Changing a nanobody against a Fagaceae cystatin domain-containing protein

The target is a cystatin domain-containing protein from Fagaceae, possibly a single domain of it: MKALNCFYLLSLLTLSLYATAMGGTGVFLDKGGWQPIRDVKDPFIQTLGWISVTQHNKRTGPPLSFVEVFKADIRKDKGTYYRVDLTAKDRLVSKKYQAIILELEEGLDLMSFTPLGR

The starting binder is a nanobody, numbered sequentially along its chain, as is the target: QVQLVESGGGLVQAGGSLRLSCAASGAFSNINAFTWFRQAPGKEREFVAAVFWSRPLETYLPSVKGRFTISRDNAKNTVYLQMSSLKPEDTAVYYCGGLLVTKGGSPKYEEYWGQGTQVTVSS

Predicted structure:
């Protein structure tokens, strides 16, 4: 059980601000209240990154190859949300991505998988 | 070296069942997770299921949830995909993948992929 959002960066993010800004969306990418996960190298966190890449990989082109999670955050709000920043190779080029994963009782849902710039 | 070898594919009638296996062998110290994905000709590859090795935690493609069950046998370093109520739409090559920690040097997570096993569901 964790905490609070007051420390997380500035998050000016409070429940009220979240409600106003989001307008009731189901995605919490910009809500705030995220807390850093200290041990990014934890096998569970690395596995979340890998599974996110695997779930994202679809289509006719070469799939992304997972490299590592290098930053992760956790947020509890009607389930457990993980936000993982990861490196994966697109062919031979390393690129960065962010995945949001929701863990419910006995399952995981990939909520989003988006490129990070630069 | 580490290898993942799939088995258990074949031809089955619609409504039938099939169990796929994927066994890891070679120089590794830990398994973190296994996954299954599939690809039919002319279609995008598609995630099917994954299981964490250290937790009772699984995730499934919505269209197979309730019909497919991923499971593991830790003693045999093997993951299974039990497929039931099979439909012609399930016809594909099924691939297993794993995230493992190899022996030697610093702990390092590496992904490995099998060569695939064909599943054909006839109507």
């Amino acid at each position: 059980m964790k905490a609070l959002n007051c420390f997380y960066l500035l998050s000016l993010l409070t429940l009220s601000l979240y409600a106003t800004a989001m307008g009731g969306t189901g995605v919490f990418l910009d809500k705030g209240g995220w807390q850093p996960i200290r041990d990014v190298k934890d096998p569970f966190i690395q596995t979340l990154g890998w599974i996110s890449v695997t779930q994202h990989n679809k289509r006719t082109g070469p799939p992304l190859s997972f490299v590592e999670v290098f930053k992760a955050d956790i947020r509890k709000d009607k389930g457990t949300y993980y936000r993982v920043d990861l490196t994966a190779k697109d062919r031979l080029v390393s690129k960065k991505y962010q995945a949001i994963i929701l863990e419910l009782e006995e399952g995981l849902d990939l909520m989003s998988f988006t490129p990070l710039g630069r | 070296q580490v290898q993942l070898v799939e088995s258990g594919g074949g031809l089955v009638q619609a409504g039938g069942s099939l169990r796929l296996s994927c066994a890891a062998s070679g120089a590794f110290s830990n398994i973190n997770a296994f996954t299954w994905f599939r690809q039919a000709p002319g279609k995008e590859r598609e995630f099917v299921a994954a299981v964490f090795w250290s937790r009772p935690l699984e995730t499934y493609l919505p269209s197979v949830k309730g019909r497919f069950t991923i499971s593991r046998d830790n003693a045999k370093n093997t993951v299974y995909l039990q497929m039931s109520s099979l439909k012609p739409e399930d016809t594909a090559v099924y691939y297993c993948g794993g995230l493992l920690v190899t022996k030697g040097g610093s702990p390092k997570y590496e992904e490995y992929w099998g060569q695939g096993t064909q599943v054909t569901v006839s109507s």

All structures here, and the effect of every sequence change, are computed predictions rather than measurements.

The first design combines Ala33Ile in CDR1 with Pro56Tyr in CDR2. Predicted recognition of the target is far poorer, so the starting sequence remains the incumbent, the best design so far. Ala33 rests against the target's Trp50, while Pro56 only grazes its Glu106. The variant yields no reliable pose. Added bulk may be the trouble, but neither change can be singled out.

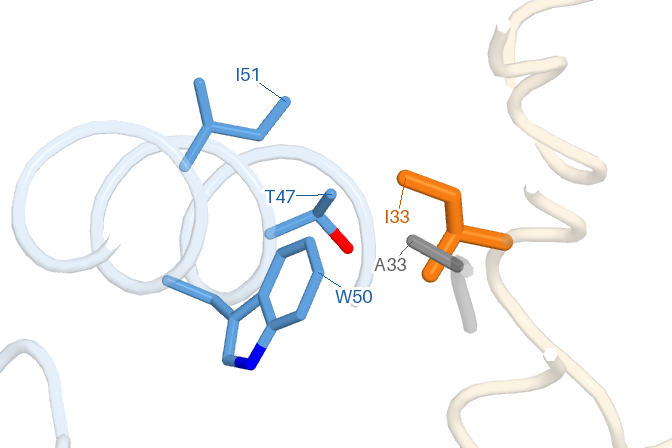
Ala33Ile with the target's Thr47, Trp50 and Ile51, showing the old side chain in gray, the new one in orange and target residues in blue. Here and below, any dashes link polar atoms that lie close in one sampled model; the description keeps to bonds found in a majority of the models.

Next comes Leu99Asn in CDR3, which is expected to weaken binding greatly. Leucine lies against the target's Trp50 and Phe66, whereas asparagine keeps only Trp50, and the binder's Arg45 loses the target's Pro63. A small polar amide is probably a poor partner for this aromatic surface.

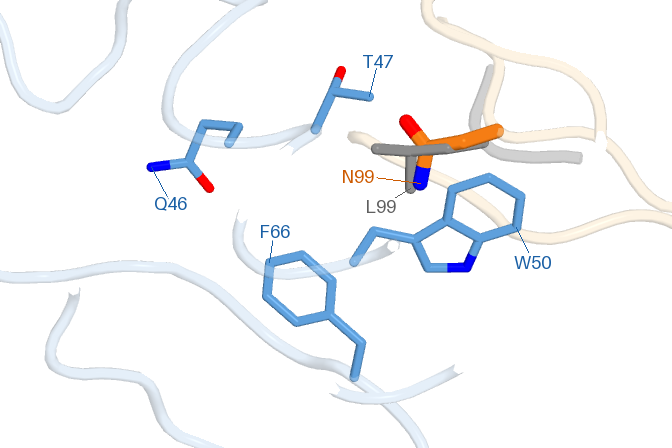
Leu99Asn with the target's Gln46, Thr47, Trp50 and Phe66.

Ser54His and Glu58Thr then change CDR2 together. Compared with the incumbent, this variant is the better predicted binder, and both changes carry forward. Position 54 has no steady target contact with either residue, and position 58 just brushes the target's Glu106, Gly107 and Leu108 before and after. Removing a negative charge near Glu106 could help, but the contacts do not explain the gain, and neither change is tested alone.

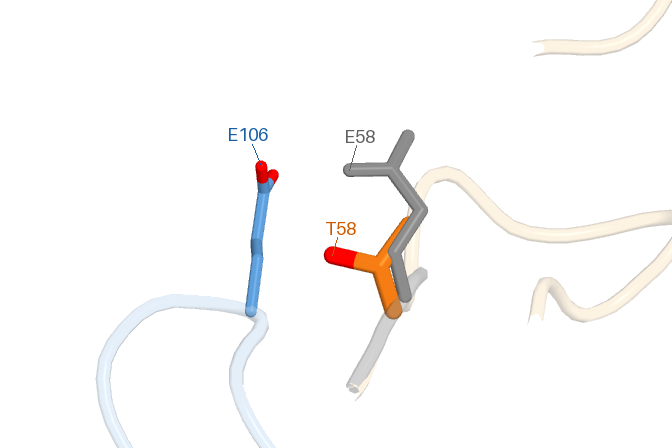
Glu58Thr with the target's Glu106.

Phe52Leu, also in CDR2, is predicted to leave binding essentially unchanged and is not adopted. Phenylalanine sits among the target's Phe44, Thr47, Leu48, Ile51 and Leu108. Leucine reaches all but Leu48, while the binder's Leu57 loses the target's Gly107. This largely hydrophobic patch apparently does not require an aromatic partner.

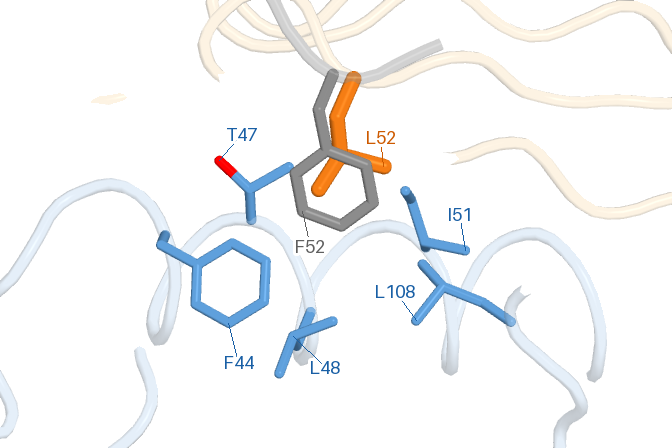
Phe52Leu with the target's Phe44, Thr47, Leu48, Ile51 and Leu108.

Carrying Gly97Ala and Leu99Asp in CDR3, the binder is predicted to bind far worse than the incumbent. Position 97 loses its faint touch on the target's Trp50. Asp99 stays against Trp50 and hydrogen-bonds to the target's Thr47, but gives up Phe66. New polar contacts elsewhere accompany lost packing by the binder's Ala33 and Thr35. Burying a carboxylate is costly, which would fit the asparagine result, though Gly97Ala may contribute.

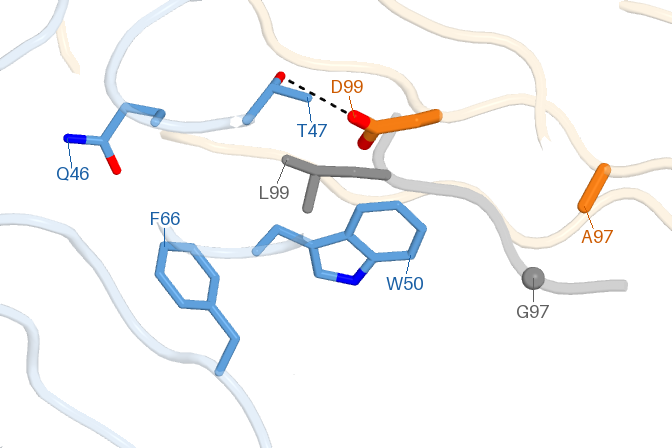
Leu99Asp and Gly97Ala with the target's Gln46, Thr47, Trp50 and Phe66.

With Phe34Leu in CDR1 and Leu99Tyr in CDR3, predicted recognition is intact, and the incumbent stays. Position 34 loses a marginal contact with the target's Trp50, while Tyr99 lies against the target's Thr47 and Trp50. Tyrosine gives up Phe66 too, so that loss alone is unlikely to explain the asparagine and aspartate results. A substantial nonpolar surface beside Trp50 seems more important, although Phe34Leu clouds the comparison.

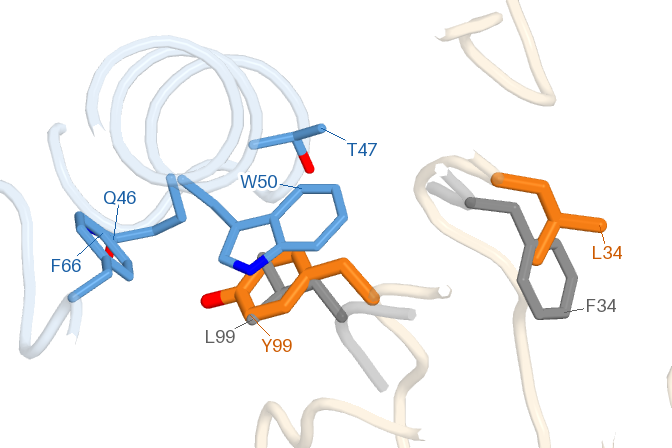
Leu99Tyr and Phe34Leu with the target's Gln46, Thr47, Trp50 and Phe66.

The next design has Pro107Ile in CDR3, and the expectation is that binding stays about the same. Neither residue touches the target consistently in this pose, so the extra hydrophobic surface has no obvious partner. Proline is retained.

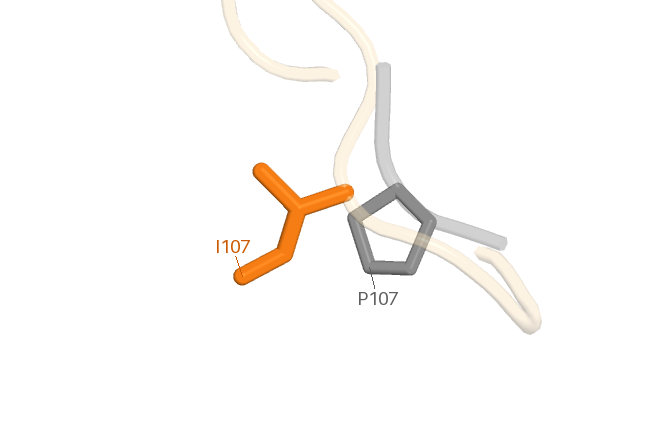
Pro107Ile, with no target residue close enough to be drawn.

Leu57Lys places a positive charge in CDR2. Of the two, incumbent and variant, the incumbent is predicted to bind better. Leucine contacts the target's Phe44, Glu103, Gly107 and Leu108. Lysine keeps Phe44 and forms a salt bridge with Glu103, but leaves Gly107 and Leu108, and the binder's Asn32 loses its hydrogen bond to the target's Thr47. The charge pair apparently does not repay the lost packing.

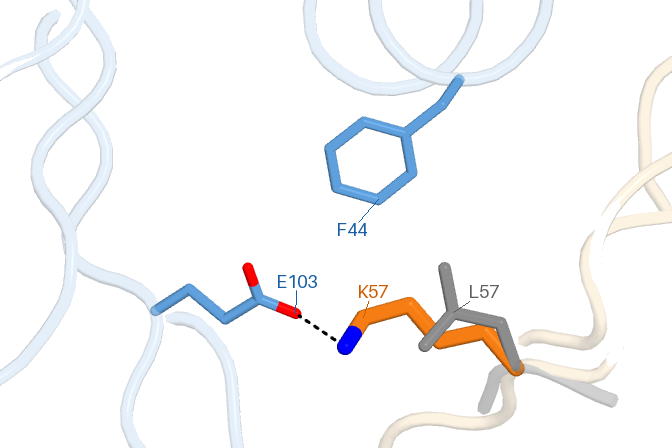
Leu57Lys with the target's Phe44 and Glu103, the old binder laid onto the new pose.

Tyr109Leu, in CDR3, is predicted to strengthen binding, and this design becomes the incumbent. Tyrosine hydrogen-bonds to the backbone of the target's Lys41 and lies against its Pro43 and Gln46. Leucine instead meets the target's Trp50 and Phe66, and the pose shifts. The binder's framework Phe37 gains the target's Trp50 and Thr54, while in CDR1, Asn32, Ala33 and Thr35 give up contacts. The benefit plausibly comes from this new seating on the aromatic patch as a whole.

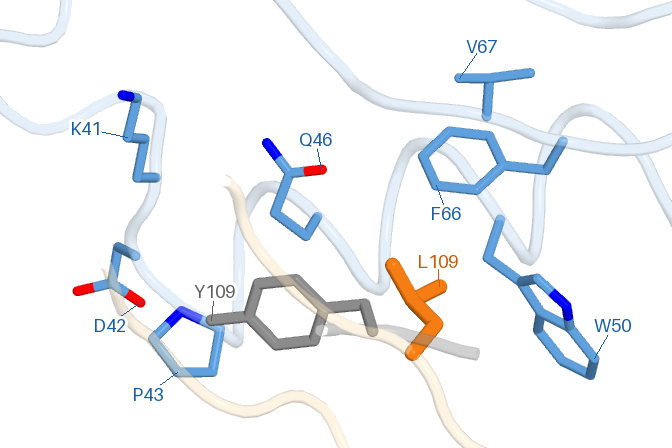
Tyr109Leu with the target's Lys41, Pro43, Gln46, Trp50 and Phe66.

With Asn32Asp in CDR1, the binder is modelled to bind like the incumbent, which is kept. Since the shift in pose, position 32 only skims the target's Pro43 and Thr47, and aspartate does the same. At the rim, a charge can probably stay in contact with water at little cost.

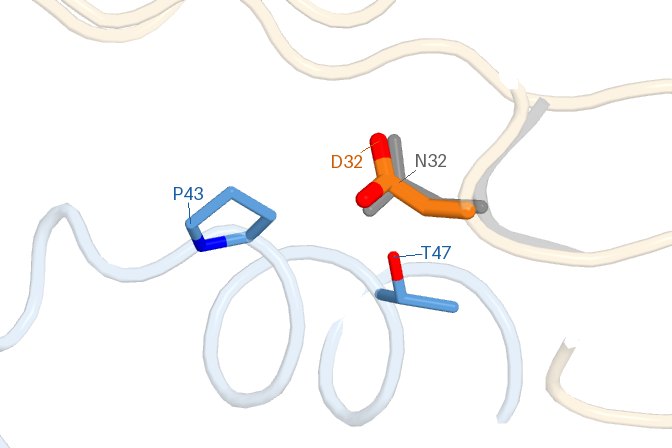
Asn32Asp with the target's Pro43 and Thr47.

In the Leu109Phe variant, predicted recognition is much the same, so leucine stays. Phenylalanine keeps the target's Phe66 and trades Trp50 for Gln46, while the binder's Lys103 gains packing on the target's Lys41. There seems to be room for a ring here, but no reward for it.

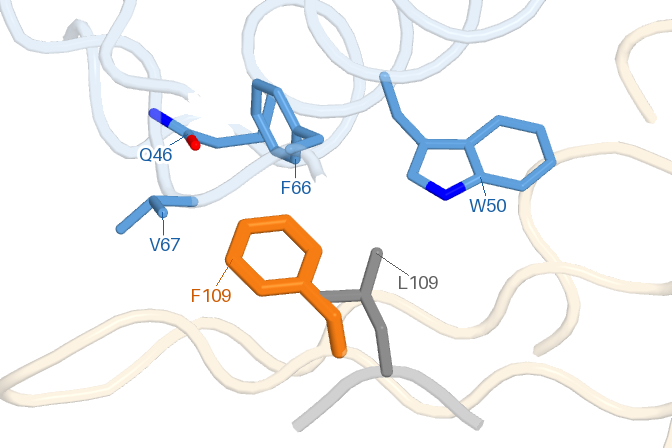
Leu109Phe with the target's Gln46, Trp50, Phe66 and Val67.

Leu57Lys returns, now alongside Leu109, and is expected to weaken binding. Here Leu57 touches the target's Phe44, Glu103, Glu106 and Leu108. Lysine keeps only Glu103, again forming a salt bridge. The pose moves, and the binder's Glu44 loses its backbone hydrogen bond with the target's Arg59. Similar outcomes in both backgrounds suggest that position 57 serves better by packing than by pairing charges.

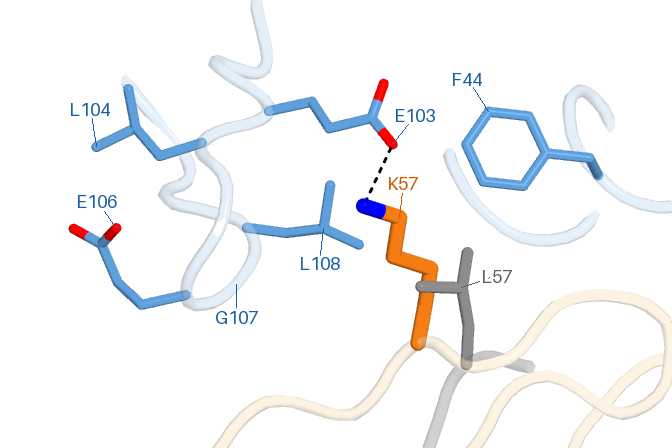
Leu57Lys with the target's Phe44, Glu103, Glu106, Gly107 and Leu108.

Between the incumbent and a Leu109Val variant, neither is the better predicted binder, and the incumbent stands. The shorter valine still touches the target's Phe66 but no longer reaches Trp50. Direct contact with Trp50 therefore looks dispensable at this position.

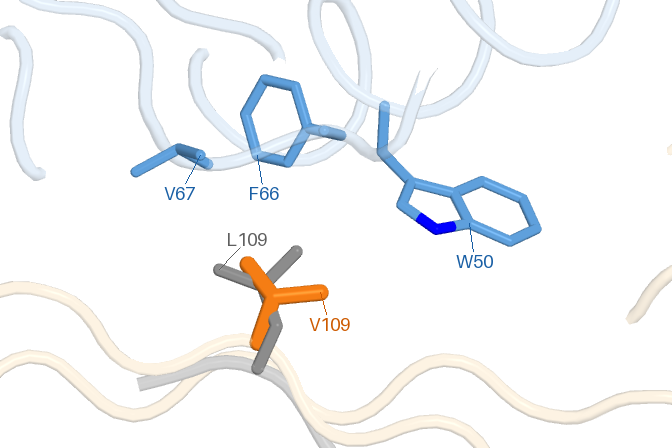
Leu109Val with the target's Trp50, Phe66 and Val67.

Arg55Met, in CDR2, is predicted to weaken binding sharply. Both residues lie against the target's Phe44, yet the pose shifts, so the direct contacts do not explain the drop. Arginine forms a salt bridge with the target's Glu103 in the starting design, though not in the incumbent. Its charge may still matter near this acidic region, or its flat tip may suit the aromatic ring.

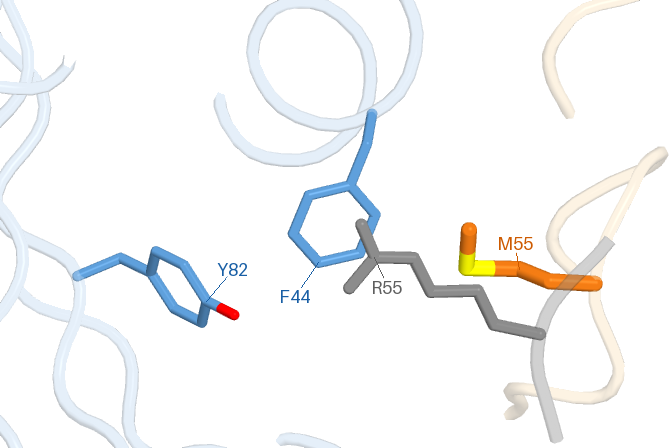
Arg55Met with the target's Phe44 and Tyr82.

Carrying Phe52Trp and Thr58Trp in CDR2, the binder is expected to bind far worse than the incumbent. Trp52 keeps phenylalanine's partners and adds the target's Leu48. Thr58 makes backbone hydrogen bonds with the target's Glu106 and Leu108, and Trp58 still bonds to both while packing on Glu106 and Gly107. However, the binder's Pro56 and Leu57 lose Glu106. The large rings may crowd the loop, though the cost cannot be assigned to either one.

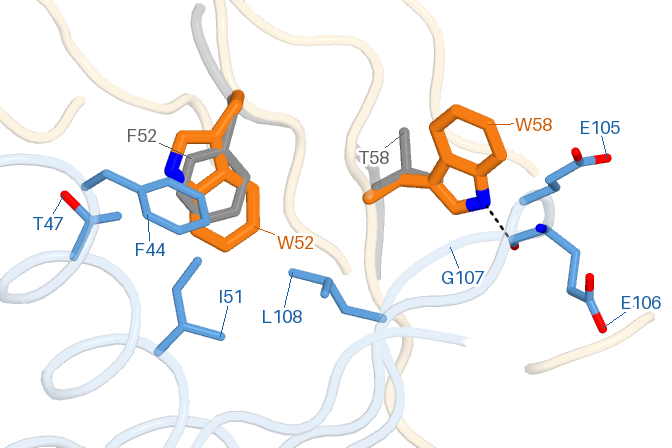
Phe52Trp and Thr58Trp with the target's Phe44, Thr47, Ile51, Glu106, Gly107 and Leu108.

The following design pairs Phe28Tyr in CDR1 with Lys103Arg in CDR3. Predicted recognition is poorer. Position 28 has no steady target contact either way, and arginine preserves lysine's salt bridge with the target's Asp39 and its packing on Pro43. The binder's Asn32 gains hydrogen bonds, while its Lys43 approaches the target's like-charged Arg59. That repulsion might contribute, but the changed residues' own contacts offer no explanation.

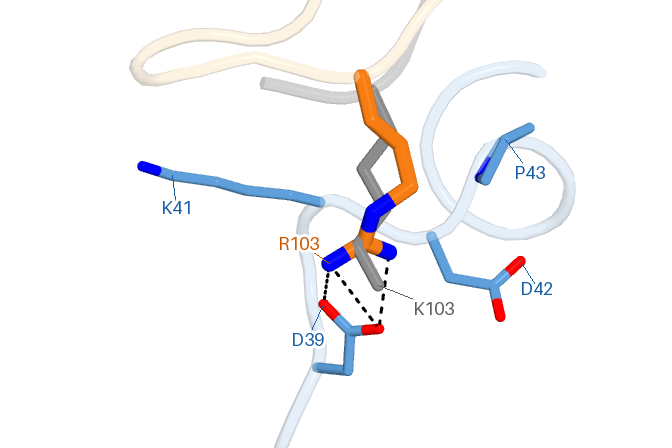
Lys103Arg with the target's Asp39, Lys41, Asp42 and Pro43.

Leu109His is expected to leave binding about where it is, and is not taken up. Like valine, histidine holds on to the target's Phe66 and lets go of Trp50. The position evidently accepts some polarity, and Phe66 is the partner shared by all the residues that match leucine here.

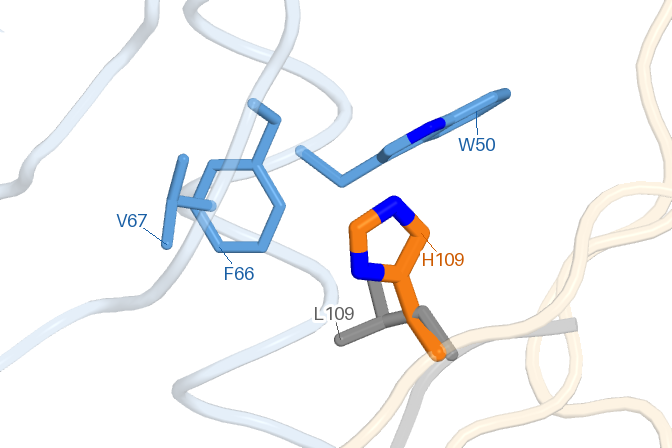
Leu109His with the target's Trp50, Phe66 and Val67.

Gly105Glu changes CDR3, and neither the variant nor the incumbent has the edge in predicted binding. Both residues hydrogen-bond through their backbone to the target's Lys41, and glutamate adds no salt bridge. A backbone contact can survive a change of side chain, which probably explains the tolerance. Glycine stays.

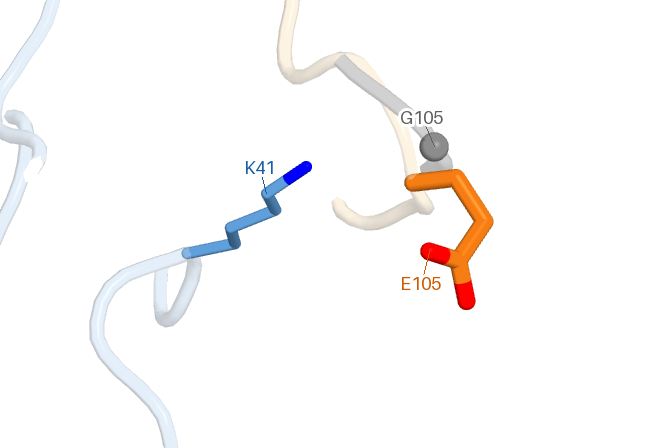
Gly105Glu with the target's Lys41.

The best design overall carries Ser54His, Glu58Thr and Tyr109Leu. It has a confidently modelled interface and is predicted to bind far better than the starting nanobody: QVQLVESGGGLVQAGGSLRLSCAASGAFSNINAFTWFRQAPGKEREFVAAVFWHRPLTTYLPSVKGRFTISRDNAKNTVYLQMSSLKPEDTAVYYCGGLLVTKGGSPKLEEYWGQGTQVTVSS

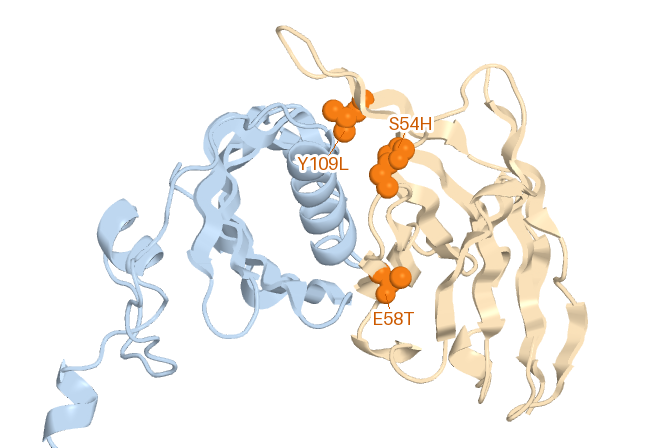
The whole final complex, with the target in pale blue, the binder in pale orange and the side chains that differ from the start as orange spheres.

The predictions favor a binder that covers the target's helical face from Phe44 to Gln55, together with nearby Phe66 and Leu108. Around the target's Trp50, they favor a sizeable, mostly nonpolar residue at binder position 99, either leucine or, in the pairing tried, tyrosine. Binder position 109 does best reaching the target's Phe66, with leucine, phenylalanine, valine or histidine. Around the target's Phe44 and Leu108, the preferred binder residues are phenylalanine or leucine at 52, arginine at 55 and leucine at 57, with His54 and Thr58 favored as a pair.

Polar contacts border this core in the final model: the binder's Lys103, Glu46 and Lys65 pair with the target's Asp39, Arg59 and Asp109, respectively, and the binder's Thr59 and Glu111 hydrogen-bond to the target's Gln55 and Trp50. Their individual worth is untested. Binder positions 32, 105 and 107 tolerate the changes tried.

The predictions argue against asparagine and probably aspartate at binder position 99, lysine at 57 and methionine at 55. They also disfavor the combinations Ala33Ile with Pro56Tyr, Phe52Trp with Thr58Trp, and Phe28Tyr with Lys103Arg. On this target, they generally favor keeping well-fitted nonpolar packing over trading it for a new salt bridge or hydrogen bond.